# Editing a nanobody against a TfoX N-terminal domain protein

The target is a bacterial TfoX N-terminal domain-containing protein, with this sequence: MGHQDFAAIVLDRLLPLGEVGARAMFGCRGLYCDGTFFGIVQGERLYLKTDPATRPAYERRGMGPFRPNARQTIASFYEVPADVLTRDDELLAWAHAAVAAQRRLKAAGHRRARQSRPGEVDAER

The starting binder is a nanobody (VHH): QVQLVESGGGLVQVGGSLRLSCVVSGSDAFFALMGWYRQAPGKRREMVADIFYNGHAKYAGSVKGRFTISRDNAKKTSYLQMNNVKPEDTGVYYCRLLGFDSYWGQGTQVTVSS

Co-folded model of the target and the binder:
Amino acid sequence: MGHQDFAAIVLDRLLPLGEVGARAMFGCRGLYCDGTFFGIVQGERLYLKTDPATRPAYERRGMGPFRPNARQTIASFYEVPADVLTRDDELLAWAHAAVAAQRRLKAAGHRRARQSRPGEVDAER
Amino acid sequence: QVQLVESGGGLVQVGGSLRLSCVVSGSDAFFALMGWYRQAPGKRREMVADIFYNGHAKYAGSVKGRFTISRDNAKKTSYLQMNNVKPEDTGVYYCRLLGFDSYWGQGTQVTVSS
């Protein structure tokens, strides 16, 4: 039995989120929404992108960061609670927060890069 | 401390129209989905309509084509436009906000009379 079905099931439930898809990674699959990387599937577990504003919701449920192996921890992705996985509306809300968190992080990084350029700040861009 | 306050309920004649509003106040943490549920006496609370942050809406089959959900994200408000109401639409209507947690209003009564 392949575990590939779980990622497909998750994406089907997230269709309202936008244009969603998966890309293969070593030992897992990355989940994308309109080009934004927001989630990771490994086995039958889902991990979603967090930032300091969203992470407490995961920690209150006793969830921890993604550990792809015994030596690595990917601290910004946290496991989705099993009860959230069973409810379509909750899964959609948590995934929306993950996409938003990643977009905020990318926007902040882009702004910092512009501020590092000598004498150039363009709010219109 | 999120609070949801429904308004606009009341008595409406069969075939008439009514507009419900739900205002969110308190913390502005997260509201990916806003929705309306209803409960008639002796029945389970049932979904009427949900609307996602981007405007994508879903409806219960019994109200599709008659009810329209909308939201104003700047005002933190959702609306349920109820047209061509039927006796079966009678019940307490509850506003729901869904993010990492689910929040409910206290409900507003809608009574459809002939």
């Amino acid at each position: 039995m392949g575990h590939q079905d779980f990622a497909a099931i998750v994406l089907d439930r997230l269709l309202p989120l936008g244009e969603v898809g998966a890309r293969a990674m070593f030992g897992c699959r990355g989940l994308y929404c309109d080009g934004t990387f927001f989630g990771i599937v490994q086995g039958e577990r889902l991990y979603l992108k967090t930032d300091p504003a969203t992470r407490p919701a995961y920690e209150r449920r006793g969830m921890g960061p993604f550990r792809p192996n015994a030596r690595q921890t990917i601290a910004s992705f946290y496991e989705v609670p099993a009860d959230v996985l069973t409810r379509d509306d909750e899964l959609l809300a948590w995934a929306h927060a993950a996409v938003a968190a990643q977009r905020r992080l990318k926007a902040a990084g882009h702004r910092r890069a512009r501020q590092s350029r000598p004498g150039e700040v363009d709010a219109e861009r | 401390q999120v609070q949801l306050v429904e308004s606009g309920g009341g008595l409406v004649q069969v075939g008439g129209s009514l507009r419900l509003s739900c205002v969110v106040s308190g913390s502005d943490a997260f509201f990916a989905l806003m929705g309306w549920y209803r409960q008639a006496p002796g029945k389970r609370r049932e979904m009427v309509a949900d609307i996602f942050y981007n405007g994508h809406a879903k409806y219960a089959g019994s109200v599709k084509g008659r009810f329209t959900i909308s939201r104003d994200n700047a005002k933190k408000t959702s609306y349920l436009q109820m047209n061509n109401v039927k006796p079966e639409d009678t019940g307490v209507y509850y506003c729901r906000l869904l993010g990492f947690d689910s929040y409910w209003g206290q409900g507003t009564q809608v009574t459809v009379s002939s």

The site is helical. It offers nonpolar surface at target Pro16 and Leu17, a stretch from Asp89 to Ala100 that includes Leu92, Ala93, Trp94, His96 and Ala97, and a neighbouring patch of Thr54, Ala57, Tyr58 and Arg60. All three binder CDR loops reach it.

Every structure and effect on binding described here is computed by a predictive model, and none is measured. Residues are numbered sequentially along each chain, not by an antibody scheme. Edits always refer to the binder, and each design is built on and compared with the current lead, initially the starting nanobody.

## The CDR loops along the target helices

The first design combines F52Y, L98V and F100R. In CDR2, Phe52 lies against target Leu17, Leu92 and His96. In CDR3, Leu98 rests on target Asp89 and Glu90, while Phe100 fills a pocket lined by target Thr54, Ala57, Trp94 and Ala97. The design is predicted to bind much worse, and the model cannot place it reliably. Putting a charge in a mostly nonpolar pocket near target Arg60 is a plausible cause, but the edits cannot be separated.

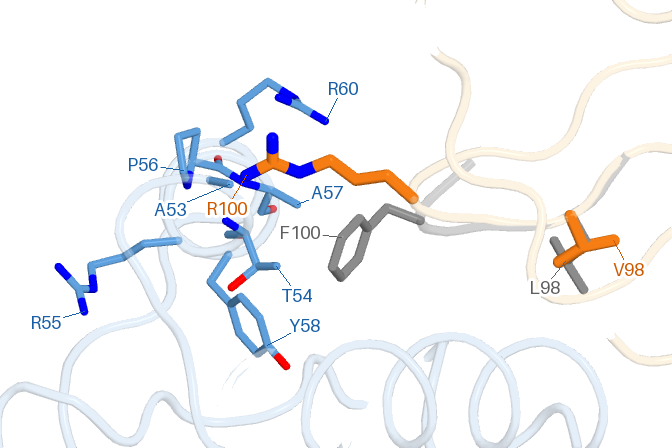
F100R and L98V laid onto the earlier pose near target Thr54, Ala57 and Arg60, with old side chains gray, new ones orange and target residues blue. Dashes in these pictures mark polar contacts in a single prediction; the description keeps to bonds found in a majority of the models.

A32I enlarges a CDR1 alanine that sits against target Ala93 and His96. The modelled interaction gets much weaker, with no dependable binding geometry. The loop probably runs too close to the helix to admit a branched side chain.

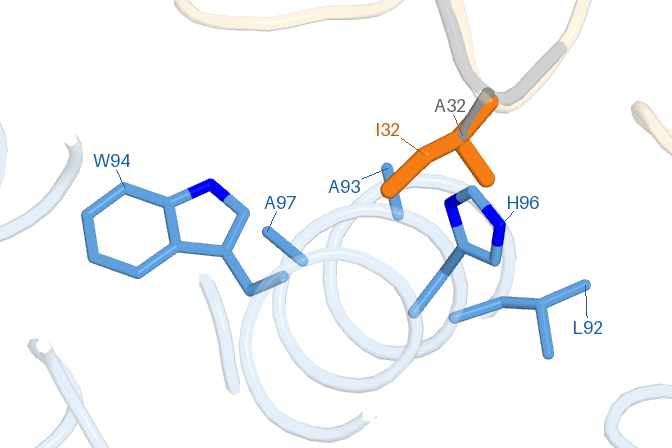
A32I laid onto the earlier pose, beside target Ala93, His96 and Ala97.

F100S replaces the ring in the target's Thr54, Ala57, Trp94 and Ala97 pocket with a small hydroxyl side chain. Predicted binding is greatly reduced, and the binder's placement becomes uncertain. Serine would likely leave most of this nonpolar hollow empty.

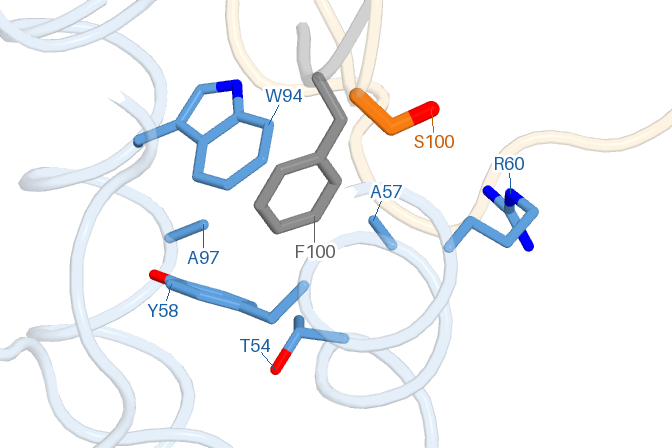
F100S with target Thr54, Ala57, Trp94 and Ala97.

L98I swaps the leucine over target Asp89 and Glu90 for its isomer. This design is a poorer predicted binder. Isoleucine touches the same residues, so the contacts do not explain the loss. Branching nearer the backbone may suit the loop less well.

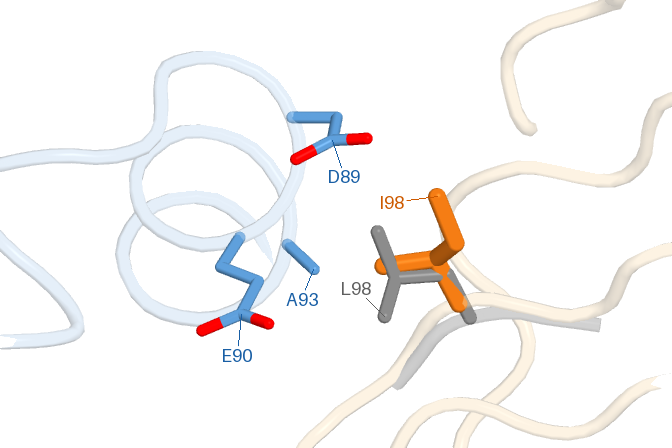
L98I beside target Asp89, Glu90 and Ala93.

Next, L98A, F100L and D101Y change CDR3 together. Leu98 covers target Asp89 and Glu90, Phe100 occupies the pocket by target Trp94, and Asp101 forms a salt bridge with target Arg60. The combination is expected to hurt badly, and no trustworthy complex emerges. It trims nonpolar bulk and removes a charge pair at once, so no single edit can be blamed.

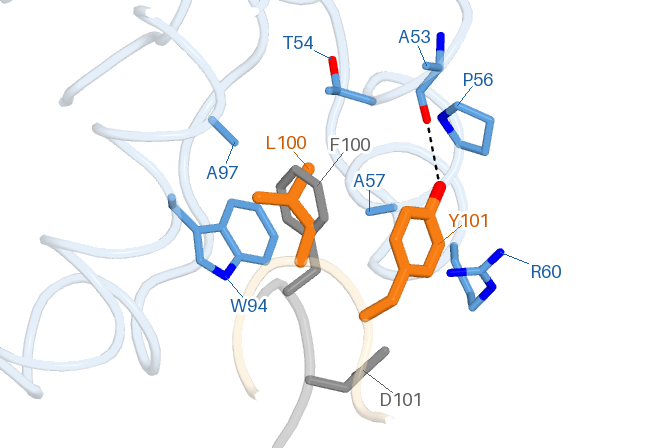
F100L and D101Y near target Ala57, Arg60 and Trp94.

R96T removes the CDR3 arginine that forms a salt bridge with target Asp89. The design is predicted to bind much worse and has no well-defined position on the target. Threonine is short and neutral, so it probably replaces neither the arginine's charge nor any support its long chain gives the loops.

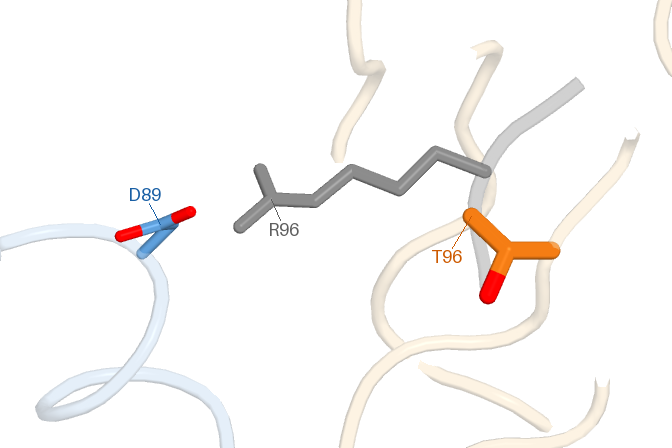
R96T and target Asp89.

F100I puts an aliphatic side chain where the ring meets target Thr54, Ala57, Trp94 and Ala97. Predicted binding falls sharply, and the model again finds no convincing arrangement. Hydrophobicity alone seems insufficient, perhaps because isoleucine's early branch is the wrong shape for the pocket.

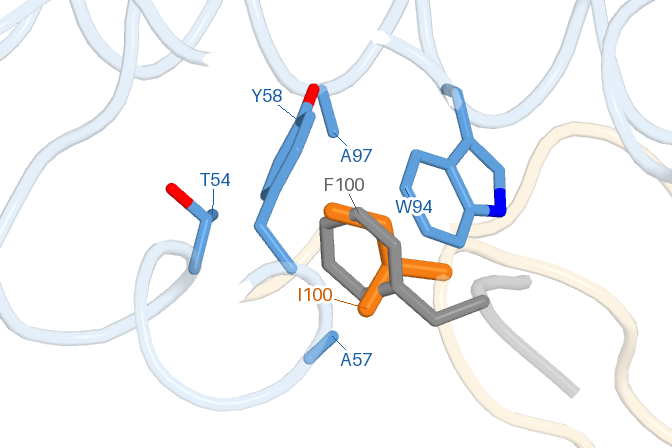
F100I among target Thr54, Ala57, Tyr58, Trp94 and Ala97.

A32E brings an acid to the alanine's spot against target Ala93 and His96. The result is a far poorer predicted binder. Glu32 reaches target His96 and Ala97 but leaves Ala93, and binder Leu33 loses touch with target Asp89. As with isoleucine, the extra size probably disturbs a close fit.

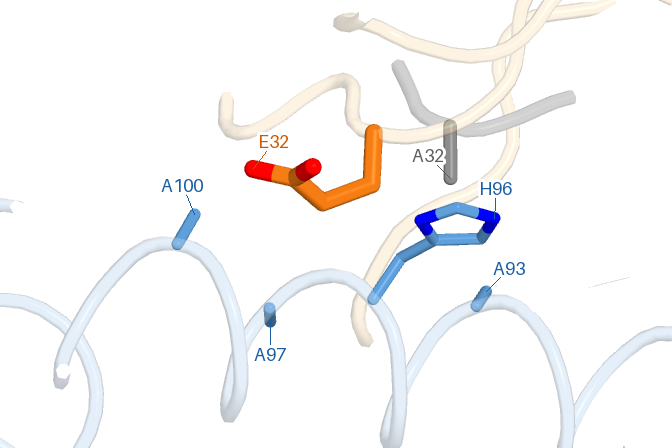
A32E beside target Ala93, His96, Ala97 and Ala100.

F100M offers the phenylalanine's pocket, between target Ala57 and Trp94, a flexible nonpolar chain. The modelled interaction gets weaker. Met100 keeps the ring's partners and adds target Tyr58, but the salt bridge from binder Arg96 to target Asp89 disappears. Methionine may fill the pocket while seating CDR3 differently.

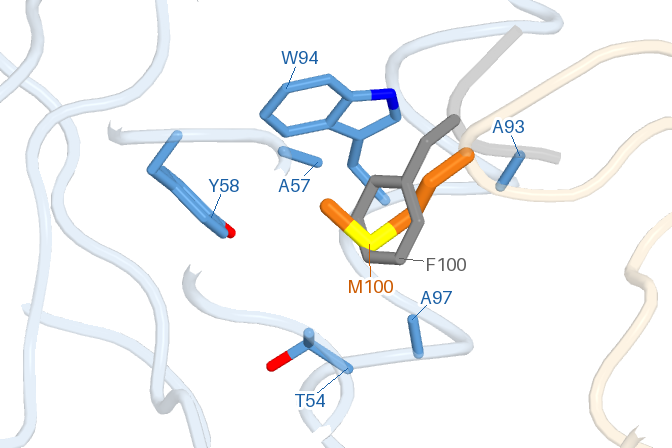
F100M among target Thr54, Ala57, Tyr58, Trp94 and Ala97.

## The rim around target His96, Asp89 and Pro16

F30D exchanges a CDR1 ring lying on target His96 and Ala97 for a short acid. Predicted binding is improved, and this design becomes the current lead. Asp30 only grazes target His96, while binder Leu98 gains contact with target Ala93. Removing the ring may let the other loops settle more closely, since the aspartate's own contact hardly explains the gain.

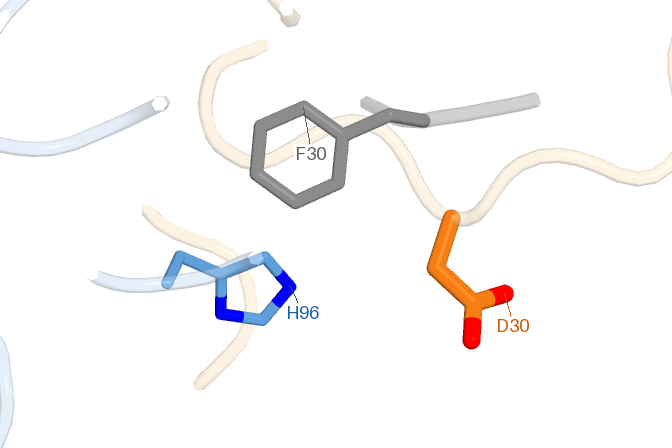
F30D near target His96, with the old binder laid onto the new pose.

With Asp30 carried forward, R96Y replaces the arginine paired with target Asp89. The design is predicted to bind worse. Tyr96 finds no consistent partner, and binder Lys58 forms a salt bridge with target Asp89 instead. That substitute apparently does not make up for the arginine.

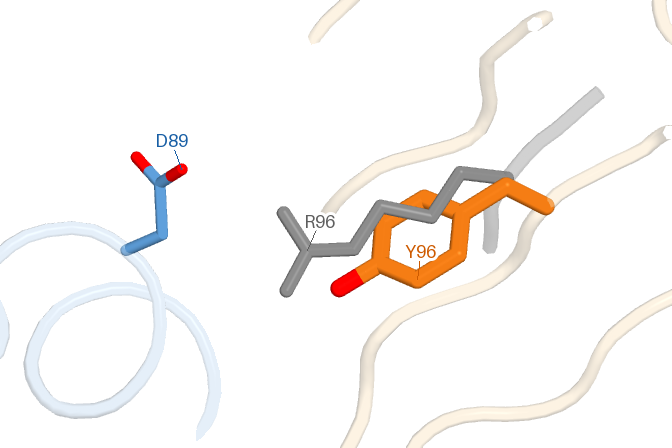
R96Y and target Asp89.

N54E alters a CDR2 asparagine that, in the current lead, hydrogen-bonds to the backbone of target Pro16. Predicted binding is reduced. Glu54 merely brushes target Leu17 and His96, and binder Leu33 comes away from target Asp89. The likely cost is the hydrogen bond, since asparagine can donate one to a backbone carbonyl and a charged glutamate cannot.

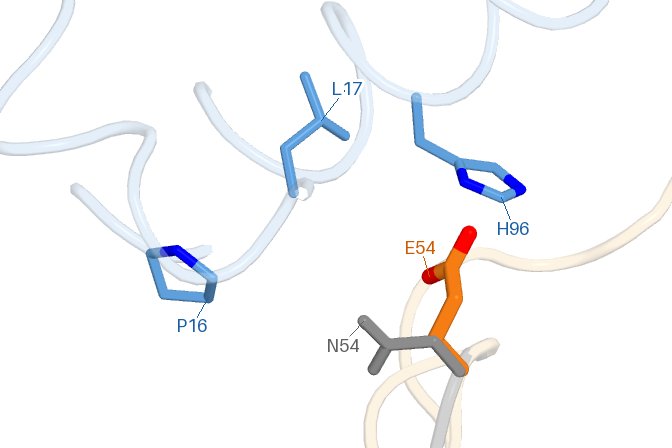
N54E near target Pro16, Leu17 and His96.

## The Trp94 pocket and the flanking loops

A29V, H56Y and F100L arrive together. Ala29 has no lasting target contact, His56 skims target Pro16, and Phe100 sits in its pocket, which in this lead includes target Tyr58. Predicted binding is essentially unchanged, so the lead stays. Val29 remains off the target, Tyr56 settles onto Pro16, and Leu100 keeps the pocket contacts except Tyr58. Leucine appears tolerated here, although gains and losses could be cancelling.

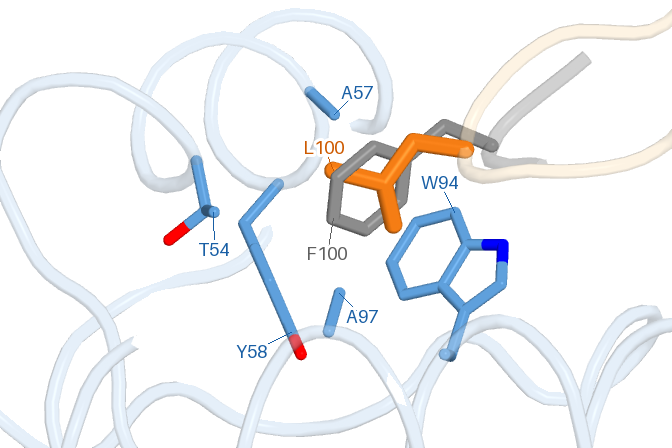
F100L among target Thr54, Ala57, Tyr58, Trp94 and Ala97.

Another design joins R96K, L98R and F100L. Arg96 pairs with target Asp89, Leu98 covers target Asp89, Glu90 and Ala93, and Phe100 holds the pocket. The modelled interaction gets weaker. Lys96 makes no persistent contact, and Arg98 takes over the salt bridge to target Asp89 while giving up Glu90 and Ala93. Leu100 sits as in the previous design, so suspicion falls on the other edits, without separating them.

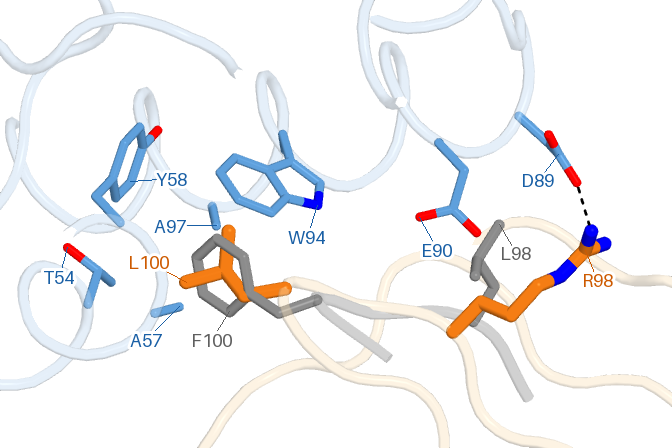
F100L and L98R with target Ala57, Asp89, Glu90 and Trp94.

F52L, H56L and L98R span CDR2 and CDR3. Phe52 now contacts target Pro16, Leu17, Leu92 and His96, His56 lightly meets target Pro16, and Leu98 lies over target Asp89, Glu90 and Ala93. This is a much poorer predicted binder. Leu52 and Leu56 touch only target Pro16, and Arg98 again pairs with Asp89. Binder Ala32 leaves the helix as binder Phe31 moves onto target His96 and Ala97. Losing the ring's broad coverage may contribute to this rearrangement, but no design tests F52L alone.

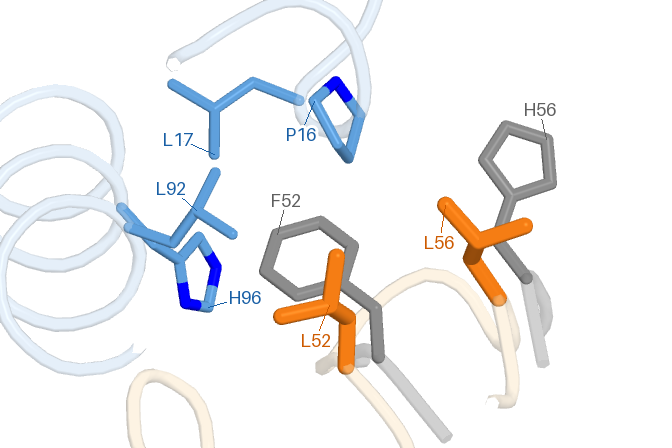
F52L and H56L near target Pro16, Leu17, Leu92 and His96.

A32F puts a ring in place of the methyl group facing target Ala93 and His96. Predicted binding is greatly reduced, and no reliable docking is found. Branched, acidic and aromatic replacements have now all fared badly, which points to lack of room as the shared cause.

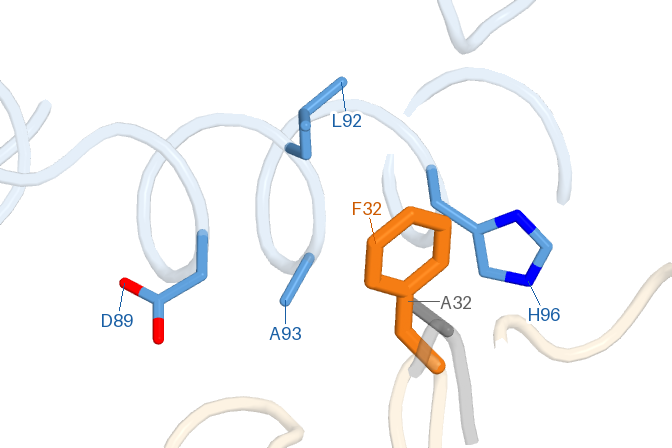
A32F beside target Asp89, Leu92, Ala93 and His96.

F31V, F100L and D101E are tried as a set. Phe31 has no regular target partner in the lead, Phe100 fills the pocket by target Trp94, and Asp101 pairs with target Arg60. The design is predicted to bind better and becomes the current lead, with all three edits retained. Val31 stays off the target, Leu100 touches target Thr54, Ala57, Trp94 and Ala97, and Glu101 keeps the salt bridge. A longer acid might reach Arg60 more comfortably beside a smaller pocket residue, but the contacts do not show which edit matters.

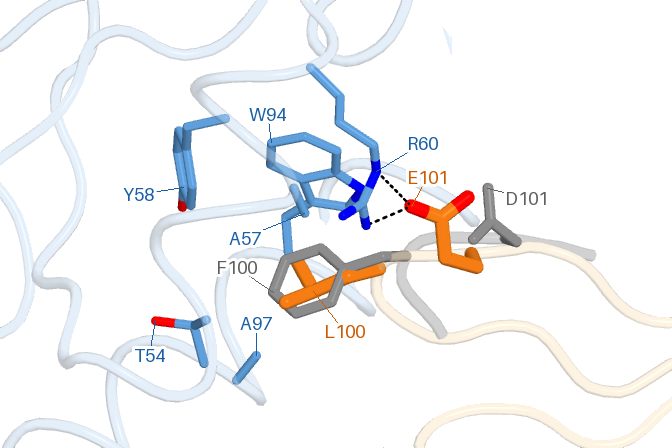
F100L and D101E with target Thr54, Ala57, Arg60 and Trp94.

## CDR1 against the Asp89 to Ala100 stretch

L33F enlarges a CDR1 leucine whose only target contact is Asp89. The modelled interaction gets stronger, making this the current lead. Phe33 spreads across target Asp89, Leu92 and Ala93, while binder Arg96 loses its salt bridge to Asp89. The added nonpolar coverage probably outweighs that loss. The bridge is therefore dispensable in this setting, although the arginine itself remains and may have another role.

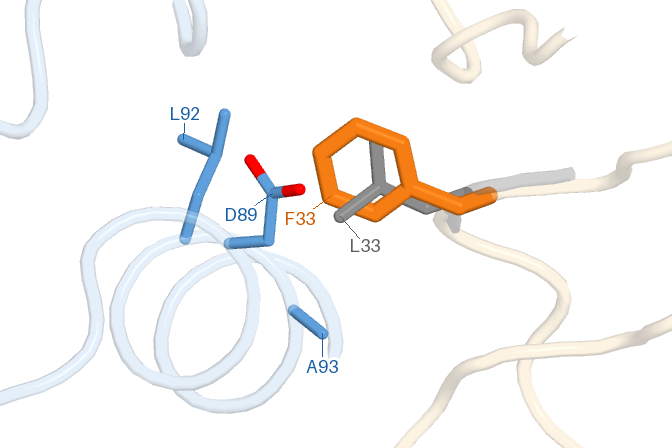
L33F beside target Asp89, Leu92 and Ala93.

D30E, A32Q and E101W each enlarge a side chain. In the current lead, Asp30 hydrogen-bonds to target His96 and rests against His96 and Ala97. Ala32 faces target Ala93 and His96, and Glu101 pairs with target Arg60. The design is predicted to bind much worse. Glu30 shifts to faint contact with target Ala100 and Arg104, Gln32 keeps the alanine's partners, and Trp101 lies on target Ala57 and Arg60 without a salt bridge. Binder Gly99 gains a backbone hydrogen bond to target Trp94. Lost polar pairings and crowding at position 32 could each contribute, and none of these edits is kept.

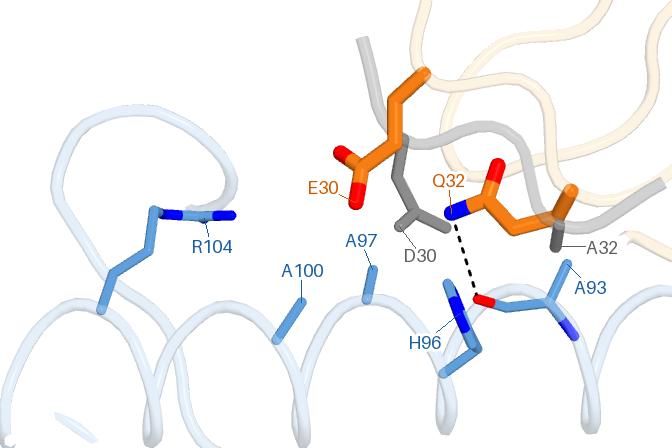
D30E and A32Q near target Ala93, His96, Ala97, Ala100 and Arg104.

## The complex as a whole

The best design overall carries F30D, F31V, L33F, F100L and D101E. It is predicted to bind much better than the starting nanobody, and its interface is modelled with confidence.

Its sequence is: QVQLVESGGGLVQVGGSLRLSCVVSGSDADVAFMGWYRQAPGKRREMVADIFYNGHAKYAGSVKGRFTISRDNAKKTSYLQMNNVKPEDTGVYYCRLLGLESYWGQGTQVTVSS

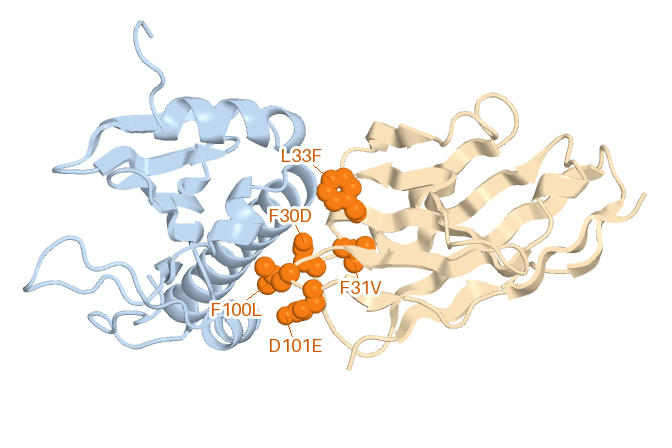
The final complex, with the target pale blue, the binder pale orange and side chains that differ from the start shown as orange spheres.

## What this target wants from a binder

Along the target helix bearing Ala93 and His96, the predictions favor a particular pattern in CDR1: aspartate at binder position 30, a small alanine at 32 and phenylalanine at 33, reaching target Leu92 and Ala93. Every design that enlarges position 32 is a much poorer predicted binder, while the ring next door is expected to help.

In CDR2, they favor keeping Phe52 over target Pro16, Leu17 and Leu92, and Asn54 as a hydrogen-bond partner for the Pro16 backbone. Binder Tyr53 also contacts target His96 but is untested.

In CDR3, the predictions favor leucine at 98 beside target Asp89, and a well-shaped nonpolar residue at 100 in the target's Thr54, Ala57, Trp94 and Ala97 pocket. Phenylalanine fits there, as does leucine in suitable combinations, whereas serine, isoleucine and methionine reduce predicted binding. An acid at 101 pairs with target Arg60, though its contribution is never isolated. Binder Arg96 is best retained, since every design replacing it is predicted to bind worse. Binder Asp50 ends up close to the like charge of target Asp89, a possible repulsion that remains unexplored.

Overall, the predictions favor close shape matching over added bulk, and they argue against crowding position 32, emptying the pocket at 100 or giving up the hydrogen bond at 54.